# Substitutions in a minibinder against a MarR family regulator

The target was a MarR family transcriptional regulator from Pseudomonadota.

Target sequence: MQQFSNQEIAELKSRVDQIHDLLASRGDAVPPAAPRPAAAAQGDASPKPALLDQVSFSIQMRRMRRSHFGSAELSGPVWDMMLDLMLANTHGRSLSASDLATGAAVPLSSGLRMIAALERLGLVRRSIDERDRRRTIVRLTDDGIERMASYFEKIDAAWQNSRPLAA

Starting binder sequence: MTLEEFLEEIFDKFDSIYEKNHHKNPSLGKDLLIQLILKKQRMQASKAFSEEEKREIEKGFDEYEKRFRRKIASN

Folding the sequences together gives this model.
Amino acid sequence: MQQFSNQEIAELKSRVDQIHDLLASRGDAVPPAAPRPAAAAQGDASPKPALLDQVSFSIQMRRMRRSHFGSAELSGPVWDMMLDLMLANTHGRSLSASDLATGAAVPLSSGLRMIAALERLGLVRRSIDERDRRRTIVRLTDDGIERMASYFEKIDAAWQNSRPLAA
Amino acid sequence: MTLEEFLEEIFDKFDSIYEKNHHKNPSLGKDLLIQLILKKQRMQASKAFSEEEKREIEKGFDEYEKRFRRKIASN
């Protein structure tokens, strides 16, 4: 069941269209090979690039995760699991609990507890392979997919806001 | 600015973010991979690009993704 994908797709297209508008604007202003010293000479020393500062970047990413996912502590191995599940989802695949624990570099017992916590948050769903009961399959729920996609939209928007368009 | 130059600026930004931050952010490589995939999808869905430009976008992103995956795997 898809509930927000068409609306979210429209918002994503709008952001890509902003990139195209920048490209078209740069095309209008492209010099015939001679560099434009005035832009470089202005030495825009304003603090607007501060959001790309290495310390600011790390702090911003942690804050955005905490703000976006609420009380869930999605850090370290748990965040690695969510990333692996999202990558697998982009390829139409699922992963076993063993795959997730291996990818997060934790023992299987710790991985199972982390997966159970993610399931309680409604972000993932477990199922048992009926023909191999030793295998537990893990997938993002629809809500998990939507929240991961929305998180990455916030990251992308933060990058665009931290780099003002020259034109 | 050409489309090729625009794509190179995007990829240079991904490289810069990764090189500067991955030591303190162990999951950053995977995070950036997903971001790269989603950005490609957003550009492919845009009506602002011609079909020829979309082919160039796909080729550029696919080539860069292969390089980036090798880089993060080596760490």
């Amino acid at each position: 069941m898809q509930q927000f994908s068409n609306q979210e797709i429209a918002e994503l297209k709008s952001r890509v269209d902003q990139i195209h508008d920048l490209l078209a604007s740069r095309g209008d202003a492209v010099p015939p090979a001679a560099p434009r010293p005035a832009a470089a000479a202005q030495g825009d020393a304003s603090p607007k690039p501060a959001l790309l500062d290495q310390v600011s970047f790390s702090i911003q990413m942690r804050r955005m995760r905490r703000s976006h996912f609420g009380s869930a502590e999605l850090s370290g191995p748990v965040w690695d699991m969510m990333l692996d599940l999202m990558l697998a989802n982009t390829h139409g695949r699922s992963l076993s609990a063993s795959d997730l624990a291996t990818g997060a570099a934790v023992p299987l017992s710790s991985g199972l507890r982390m997966i159970a916590a993610l399931e309680r948050l409604g972000l993932v769903r477990r199922s048992i392979d009926e023909r191999d009961r030793r295998r537990t399959i893990v997938r993002l729920t629809d809500d998990g997919i939507e929240r991961m996609a929305s998180y990455f939209e916030k990251i992308d928007a933060a990058w665009q806001n931290s780099r003002p368009l020259a034109a | 600015m050409t489309l090729e130059e625009f794509l190179e600026e995007i990829f240079d930004k991904f490289d810069s973010i990764y090189e500067k931050n991955h030591h303190k952010n162990p999951s950053l490589g995977k995070d950036l991979l997903i971001q790269l995939i989603l950005k490609k999808q957003r550009m492919q869905a845009s009506k602002a690009f011609s079909e020829e430009e979309k082919r160039e976008i796909e080729k550029g992103f696919d080539e860069y993704e292969k390089r980036f995956r090798r880089k993060i795997a080596s760490n």

All structures and binding effects described here were computed, and none was measured.

## 1. Gln44 to Met

Changing Gln44 to Met in the binder's second helix lowered computed binding. Neither side chain contacted the target steadily, so local contacts did not explain the decline. The binder shifted, and its Asn25 lost a hydrogen bond to target Ser58. The starting design remained the current lead.

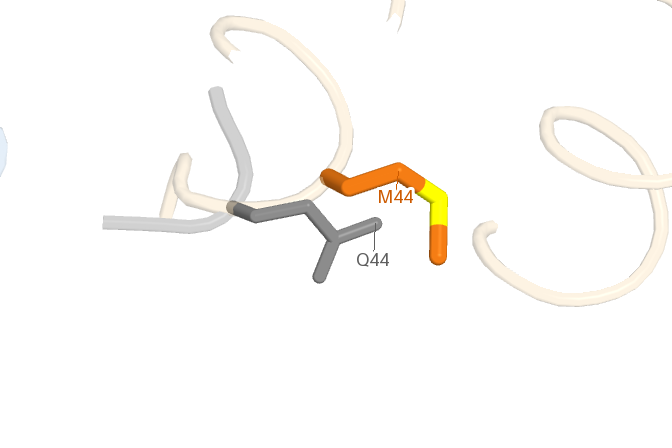
Gln44 to Met, with no target residue near enough to draw; close-ups show old side chains in gray, new ones in orange and target residues in blue. Here and below, any dashes link polar atoms that lie close in one sampled model; the description keeps to bonds found in a majority of the models.

## 2. Leu32 to Gln

The predicted effect of Leu32 to Gln was strongly negative, and the variant was dropped. Leu32, in helix 2, had no steady target contact, yet with glutamine the binder could not be placed confidently. A polar amide may have disturbed the binder's own hydrophobic packing.

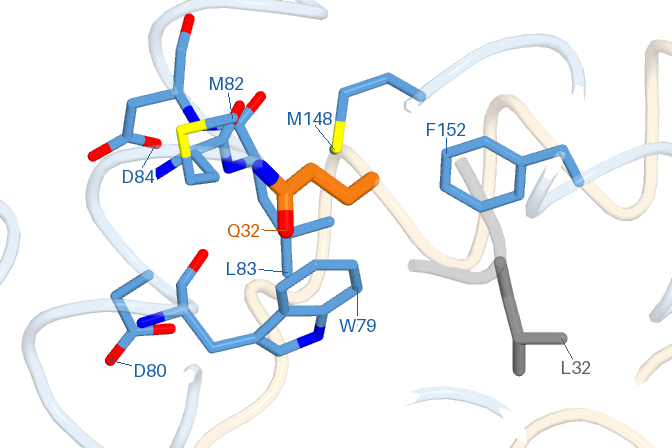
Leu32 to Gln, overlaid on the earlier pose, with target residues including Trp79, Leu83 and Phe152.

## 3. Lys30 to Arg

With Lys30 changed to Arg, the binder was less likely to bind, by the model. This helix 2 lysine had lain against target Leu83 and Leu87 and formed a salt bridge with Asp84. Arginine kept these contacts, adding a salt bridge to target Asp80 and a hydrogen bond to the Gly103 backbone. However, the binder moved and its Asn25 lost the bond to target Ser58, which may have outweighed the local gains. Lysine was retained.

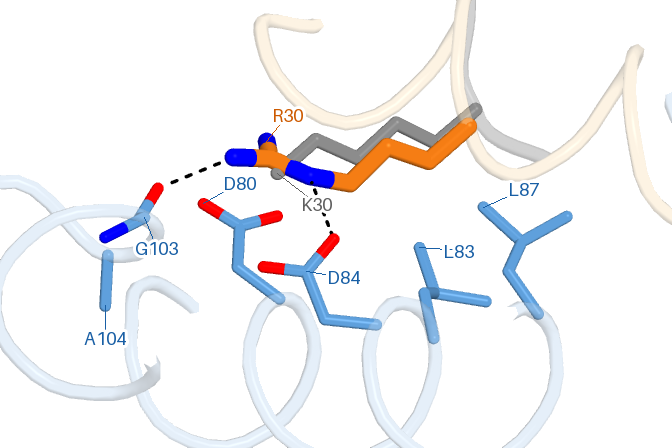
Lys30 to Arg, with target residues including Asp80, Asp84 and Gly103.

## 4. Leu33 to Met

Leu33 to Met left computed binding essentially unchanged and was not adopted. The helix 2 leucine had rested on target Leu87, which methionine only grazed. New contacts elsewhere may have compensated, including a salt bridge from binder Lys30 to target Asp80 and a hydrogen bond from binder Lys13 to the backbone of target Trp159.

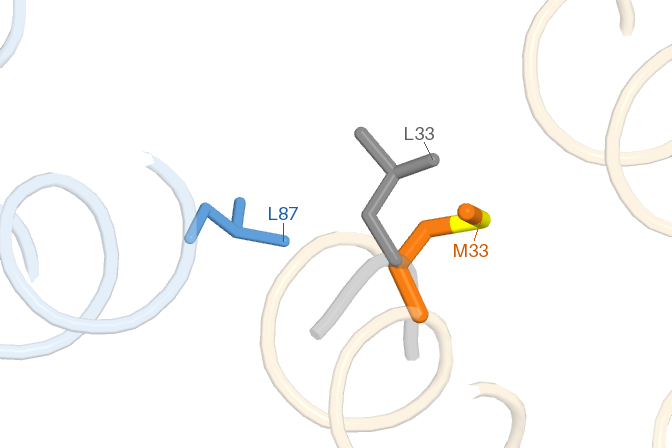
Leu33 to Met beside target Leu87.

## 5. Ile37 to Ala

Computed binding fell sharply when Ile37 became Ala, and isoleucine was kept. This helix 2 residue had touched target Leu87 and Thr90 only lightly, but the variant had no reliable bound arrangement. Its bulk may have supported neighbouring side chains at the interface or within the binder.

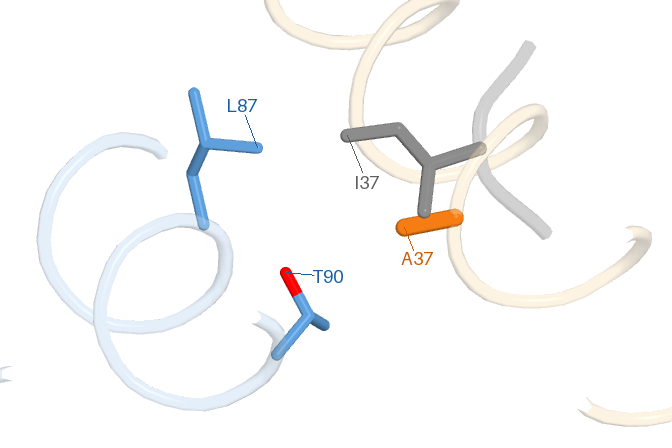
Ile37 to Ala beside target Leu87 and Thr90.

## 6. Ile17 to Gln

Replacing Ile17 with Gln had a negative predicted effect. From helix 1, isoleucine had packed against target Phe57 and Trp159. Glutamine kept only Phe57, and the bond from binder Asn25 to target Ser58 disappeared. A polar side chain probably suited this aromatic surface poorly. The current lead stood.

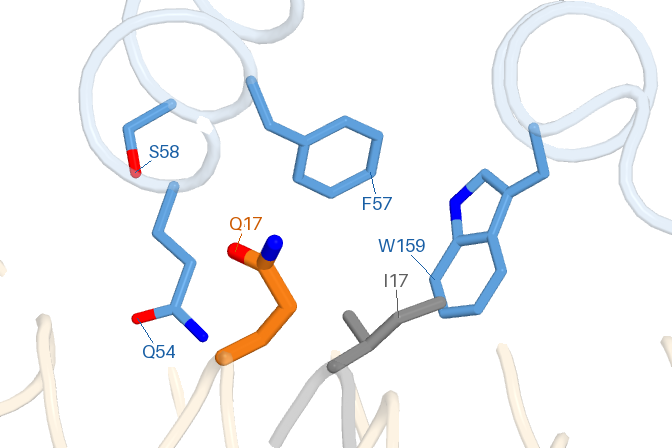
Ile17 to Gln, with target Gln54, Phe57, Ser58 and Trp159.

## 7. Lys13 to Leu, Asp31 to Pro and Phe49 to Met

Together, Lys13 to Leu, Asp31 to Pro and Phe49 to Met reduced computed binding, and all were discarded. Leu13 lost the lysine's contact with target Trp159, while Pro31 met target Met61 and Leu83 in place of Phe152. Loop position 49 had no steady contact in either form. Binder Ser27 also lost its hydrogen bond to target Asp80. Proline may have distorted helix 2, but no single substitution could be blamed.

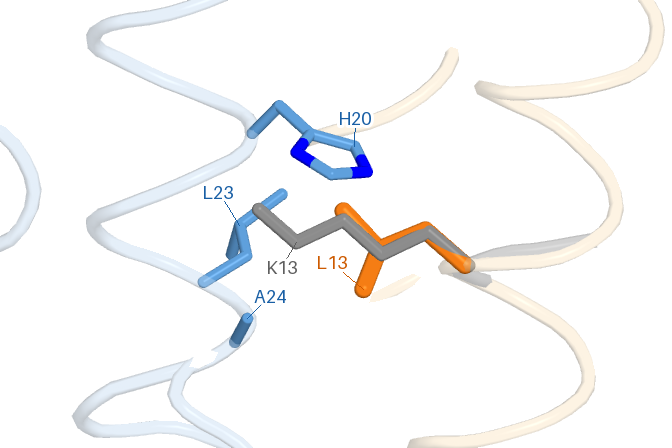
Lys13 to Leu, with the old binder overlaid on the new pose and target His20, Leu23 and Ala24 drawn.

## 8. Phe14 to Tyr

Phe14 to Tyr raised computed binding, and this variant became the current lead. The helix 1 phenylalanine had packed against target Trp159, whereas tyrosine only brushed it. In the shifted complex, binder Lys13 gained a hydrogen bond to the Trp159 backbone, and binder Lys30 left target Leu87. The benefit may have come from this repositioning, since the tyrosine's own contacts did not account for it.

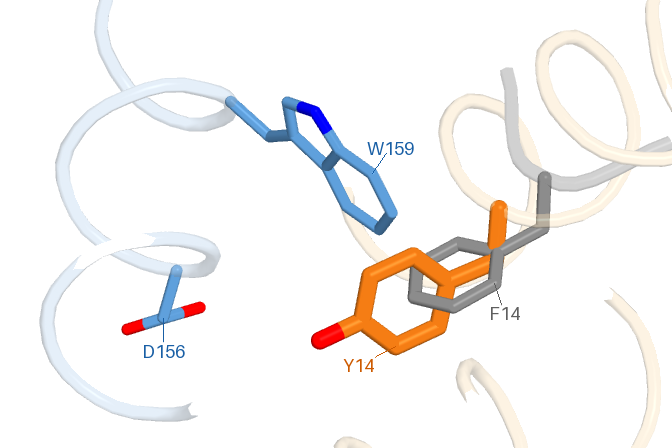
Phe14 to Tyr, with target Asp156 and Trp159.

## 9. Asp31 to Glu

By the model, changing Asp31 to Glu made the binder more likely to bind. Aspartate in helix 2 had sat against target Phe152, a poor partner for a carboxylate. Glutamate formed a salt bridge with target Arg65, hydrogen-bonded to Trp79 and lay against Leu83. Its extra methylene probably brought the charge within reach of suitable partners. Binder Gln35 also gained a hydrogen bond to the Phe152 backbone, although binder Arg69 lost one to target His91. This variant became the current lead, carrying Tyr14 and Glu31.

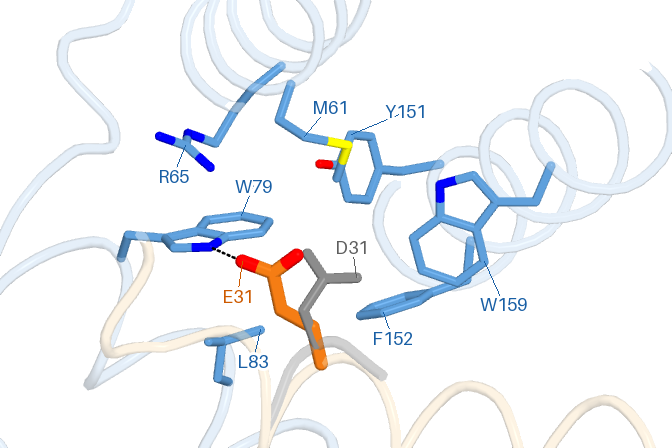
Asp31 to Glu, with target residues including Arg65, Trp79, Leu83 and Phe152.

## 10. Leu32 to Ala

The predicted effect of Leu32 to Ala was neutral, so leucine stayed. In the current lead, Leu32 now touched target Trp159, and alanine did too. Binder Tyr14 gained a hydrogen bond to target Asp156 and binder Leu28 reached Trp159, while binder Gln35 lost its bond to target Phe152. Compared with glutamine in variant 2, this suggested that nonpolar character mattered more than size, although the backgrounds differed.

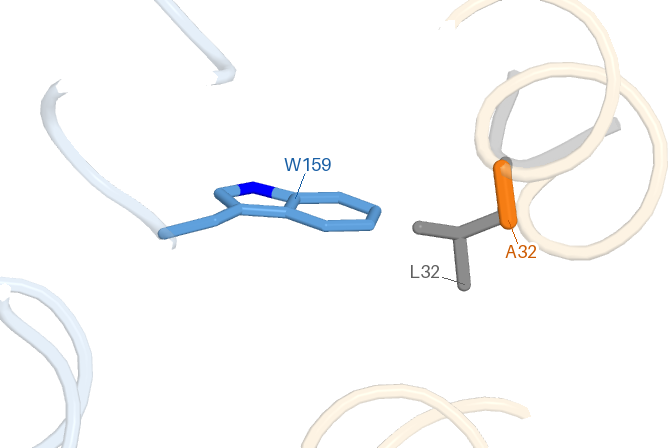
Leu32 to Ala beside target Trp159.

## 11. Leu33 to Val, Gln35 to Lys and Arg42 to Asn

Combining Leu33 to Val, Gln35 to Lys and Arg42 to Asn in helix 2 drove computed binding far down. Valine, like leucine, only skimmed target Leu87. Lys35 formed a salt bridge with target Asp156 but gave up the glutamine's contacts with Phe152. Asn42 exchanged the arginine's salt bridge to Asp156 for a hydrogen bond to target Glu153. The new polar contacts may have been poor replacements, though the individual effects were not separated. None was carried forward.

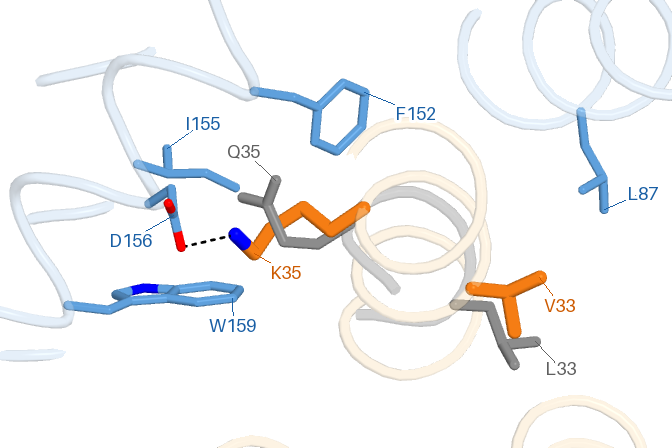
Gln35 to Lys and Leu33 to Val, with target residues including Leu87, Phe152 and Asp156.

## 12. Asn21 to His

With Asn21 changed to His, the binder was about as likely to bind as the current lead, by the model. Histidine preserved the helix 1 contact with target Phe57 and added Gln54, while binder Glu31 came against target Phe152. These additions apparently contributed little, and asparagine was retained.

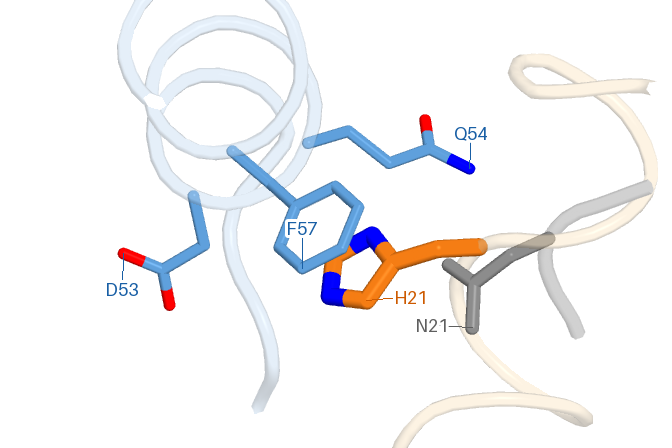
Asn21 to His, with target Asp53, Gln54 and Phe57.

## 13. Arg69 to Met

Computed binding went down with Arg69 to Met, which was set aside. The helix 3 arginine had made only glancing contact with target His91, and methionine made no steady contact. So small a loss did not readily explain the result, although removing the charge may have affected the binder's fold or placement.

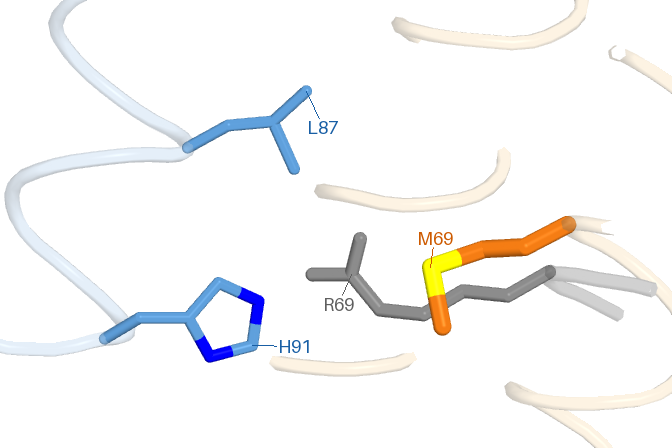
Arg69 to Met, with target Leu87 and His91.

## 14. Ile17 to Asn

The substitution of Ile17 to Asn had a negative predicted effect and was not kept. Asparagine still touched target Phe57 and Trp159, but binder Asn25 and Gln35 lost their hydrogen bonds to target Ser58 and the Phe152 backbone, respectively. With variant 6, this suggested that the aromatic patch favored a hydrophobic partner, even when an amide could reach both rings.

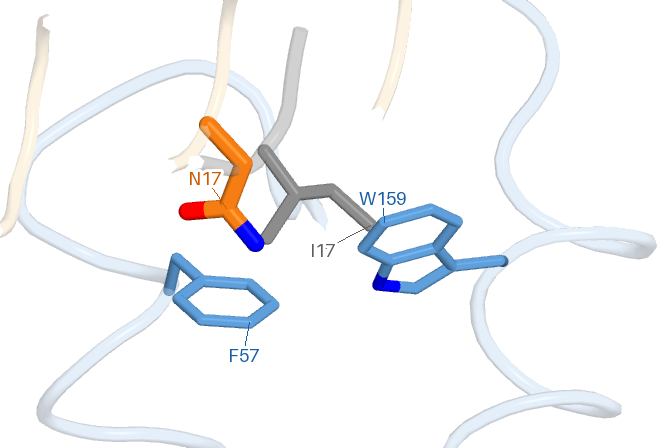
Ile17 to Asn beside target Phe57 and Trp159.

## 15. Ile34 to Trp, Leu38 to Val and Arg69 to Met

A variant with Ile34 to Trp, Leu38 to Val and Arg69 to Met was far less likely to bind, by the model, and was discarded. Its position on the target was uncertain. In helix 2, Ile34 had nestled among target Leu83, Met86, Leu87 and Phe152, with binder Leu38 also covering Met86 and Phe152. Tryptophan may have crowded this patch and valine underfilled it, but Met69 had already been unfavorable alone.

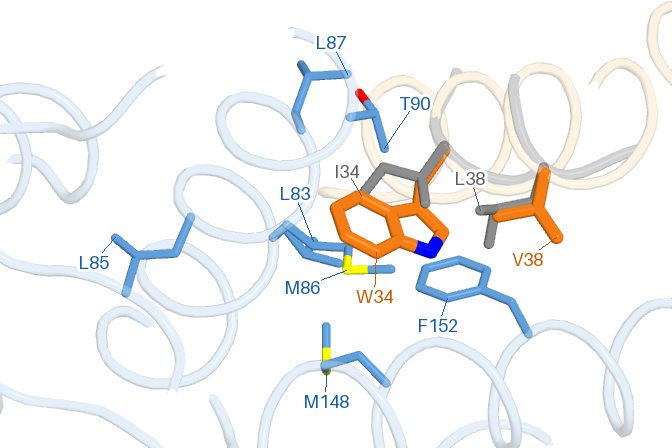
Ile34 to Trp and Leu38 to Val, overlaid on the earlier pose, with target residues including Leu83, Met86, Leu87 and Phe152.

## 16. Phe6 to Asn, Lys13 to His and Lys30 to Phe

The joint predicted effect of Phe6 to Asn, Lys13 to His and Lys30 to Phe was strongly negative, leaving the current lead in place. No dependable complex emerged. Phe6 had lacked steady target contacts, Lys13 had bonded to the backbone of target Trp159 despite the nearby like charge of Arg163, and Lys30 had paired with target Asp84. Losing that salt bridge or weakening the binder's core at position 6 could each have contributed.

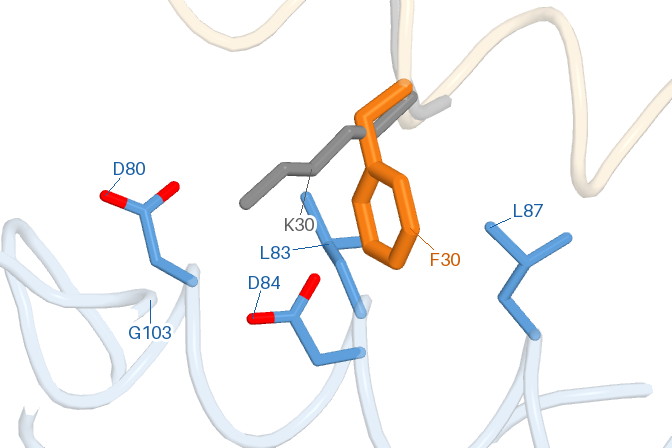
Lys30 to Phe, overlaid on the earlier pose, with target residues including Asp80, Leu83 and Asp84.

## 17. Phe6 to Leu, Lys24 to Gly and Leu32 to Ile

Computed binding went up with Phe6 to Leu, Lys24 to Gly and Leu32 to Ile, and all were carried forward. Their own contacts changed little: position 6 still had no steady partner, position 24 at the end of helix 1 still grazed target Ser58, and position 32 stayed against Trp159. Binder Tyr14 gained a hydrogen bond to target Asp156, and binder Leu28 reached Trp159. Both contacts had also appeared in the neutral variant 10, so they did not fully explain the gain, and no single substitution could be credited.

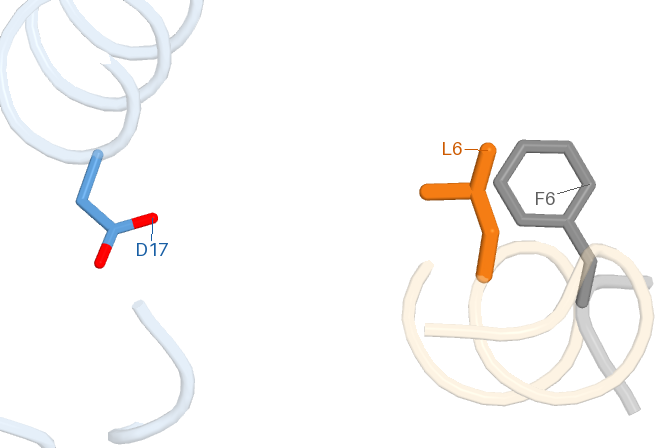
Phe6 to Leu, with target Asp17.

## Final design and target preferences

Variant 17 was the best design overall, with a confidently modelled interface and computed binding far above that of the start. It carried Leu6, Tyr14, Gly24, Glu31 and Ile32.

Final binder sequence: MTLEELLEEIFDKYDSIYEKNHHGNPSLGKEILIQLILKKQRMQASKAFSEEEKREIEKGFDEYEKRFRRKIASN

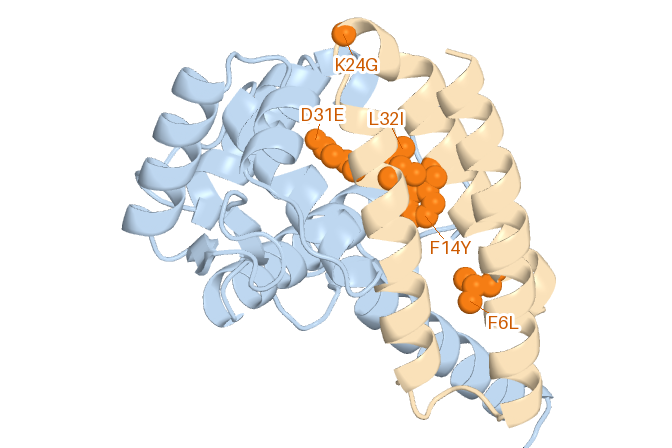
The final complex, with the target in pale blue, the binder in pale orange and side chains differing from the start as orange spheres.

The predictions favored hydrophobic side chains over two target patches. Binder Ile17 and Leu28 covered Phe57 and Trp159, with Tyr14 and Ile32 also against Trp159. Binder Ile34 and Leu38 occupied the surface formed by Leu83, Met86, Leu87 and Phe152, while Ile37 rested on neighbouring Thr90.

Around these patches, the favored design used polar groups matched to the target. Binder Lys30 paired with target Asp84, and binder Lys39 and Arg42 with Asp156, which also accepted a hydrogen bond from Tyr14. Binder Lys13, Asn25, Ser27 and Gln35 hydrogen-bonded to target Ser162, Ser58, Asp80 and the Phe152 backbone, respectively. Glutamate was preferred to aspartate at binder position 31, where it still bonded to target Trp79, although its Arg65 salt bridge was absent from the final model.

The predictions argued against polar amides at binder positions 17 and 32, alanine at 37, arginine at 30, and methionine at 44 or 69. Changes at 13, 34, 35, 38 and 42 were unfavorable in the combinations tried, but were never tested alone. Added contacts did not reliably raise computed binding, and residues with little target contact were not always safe to replace.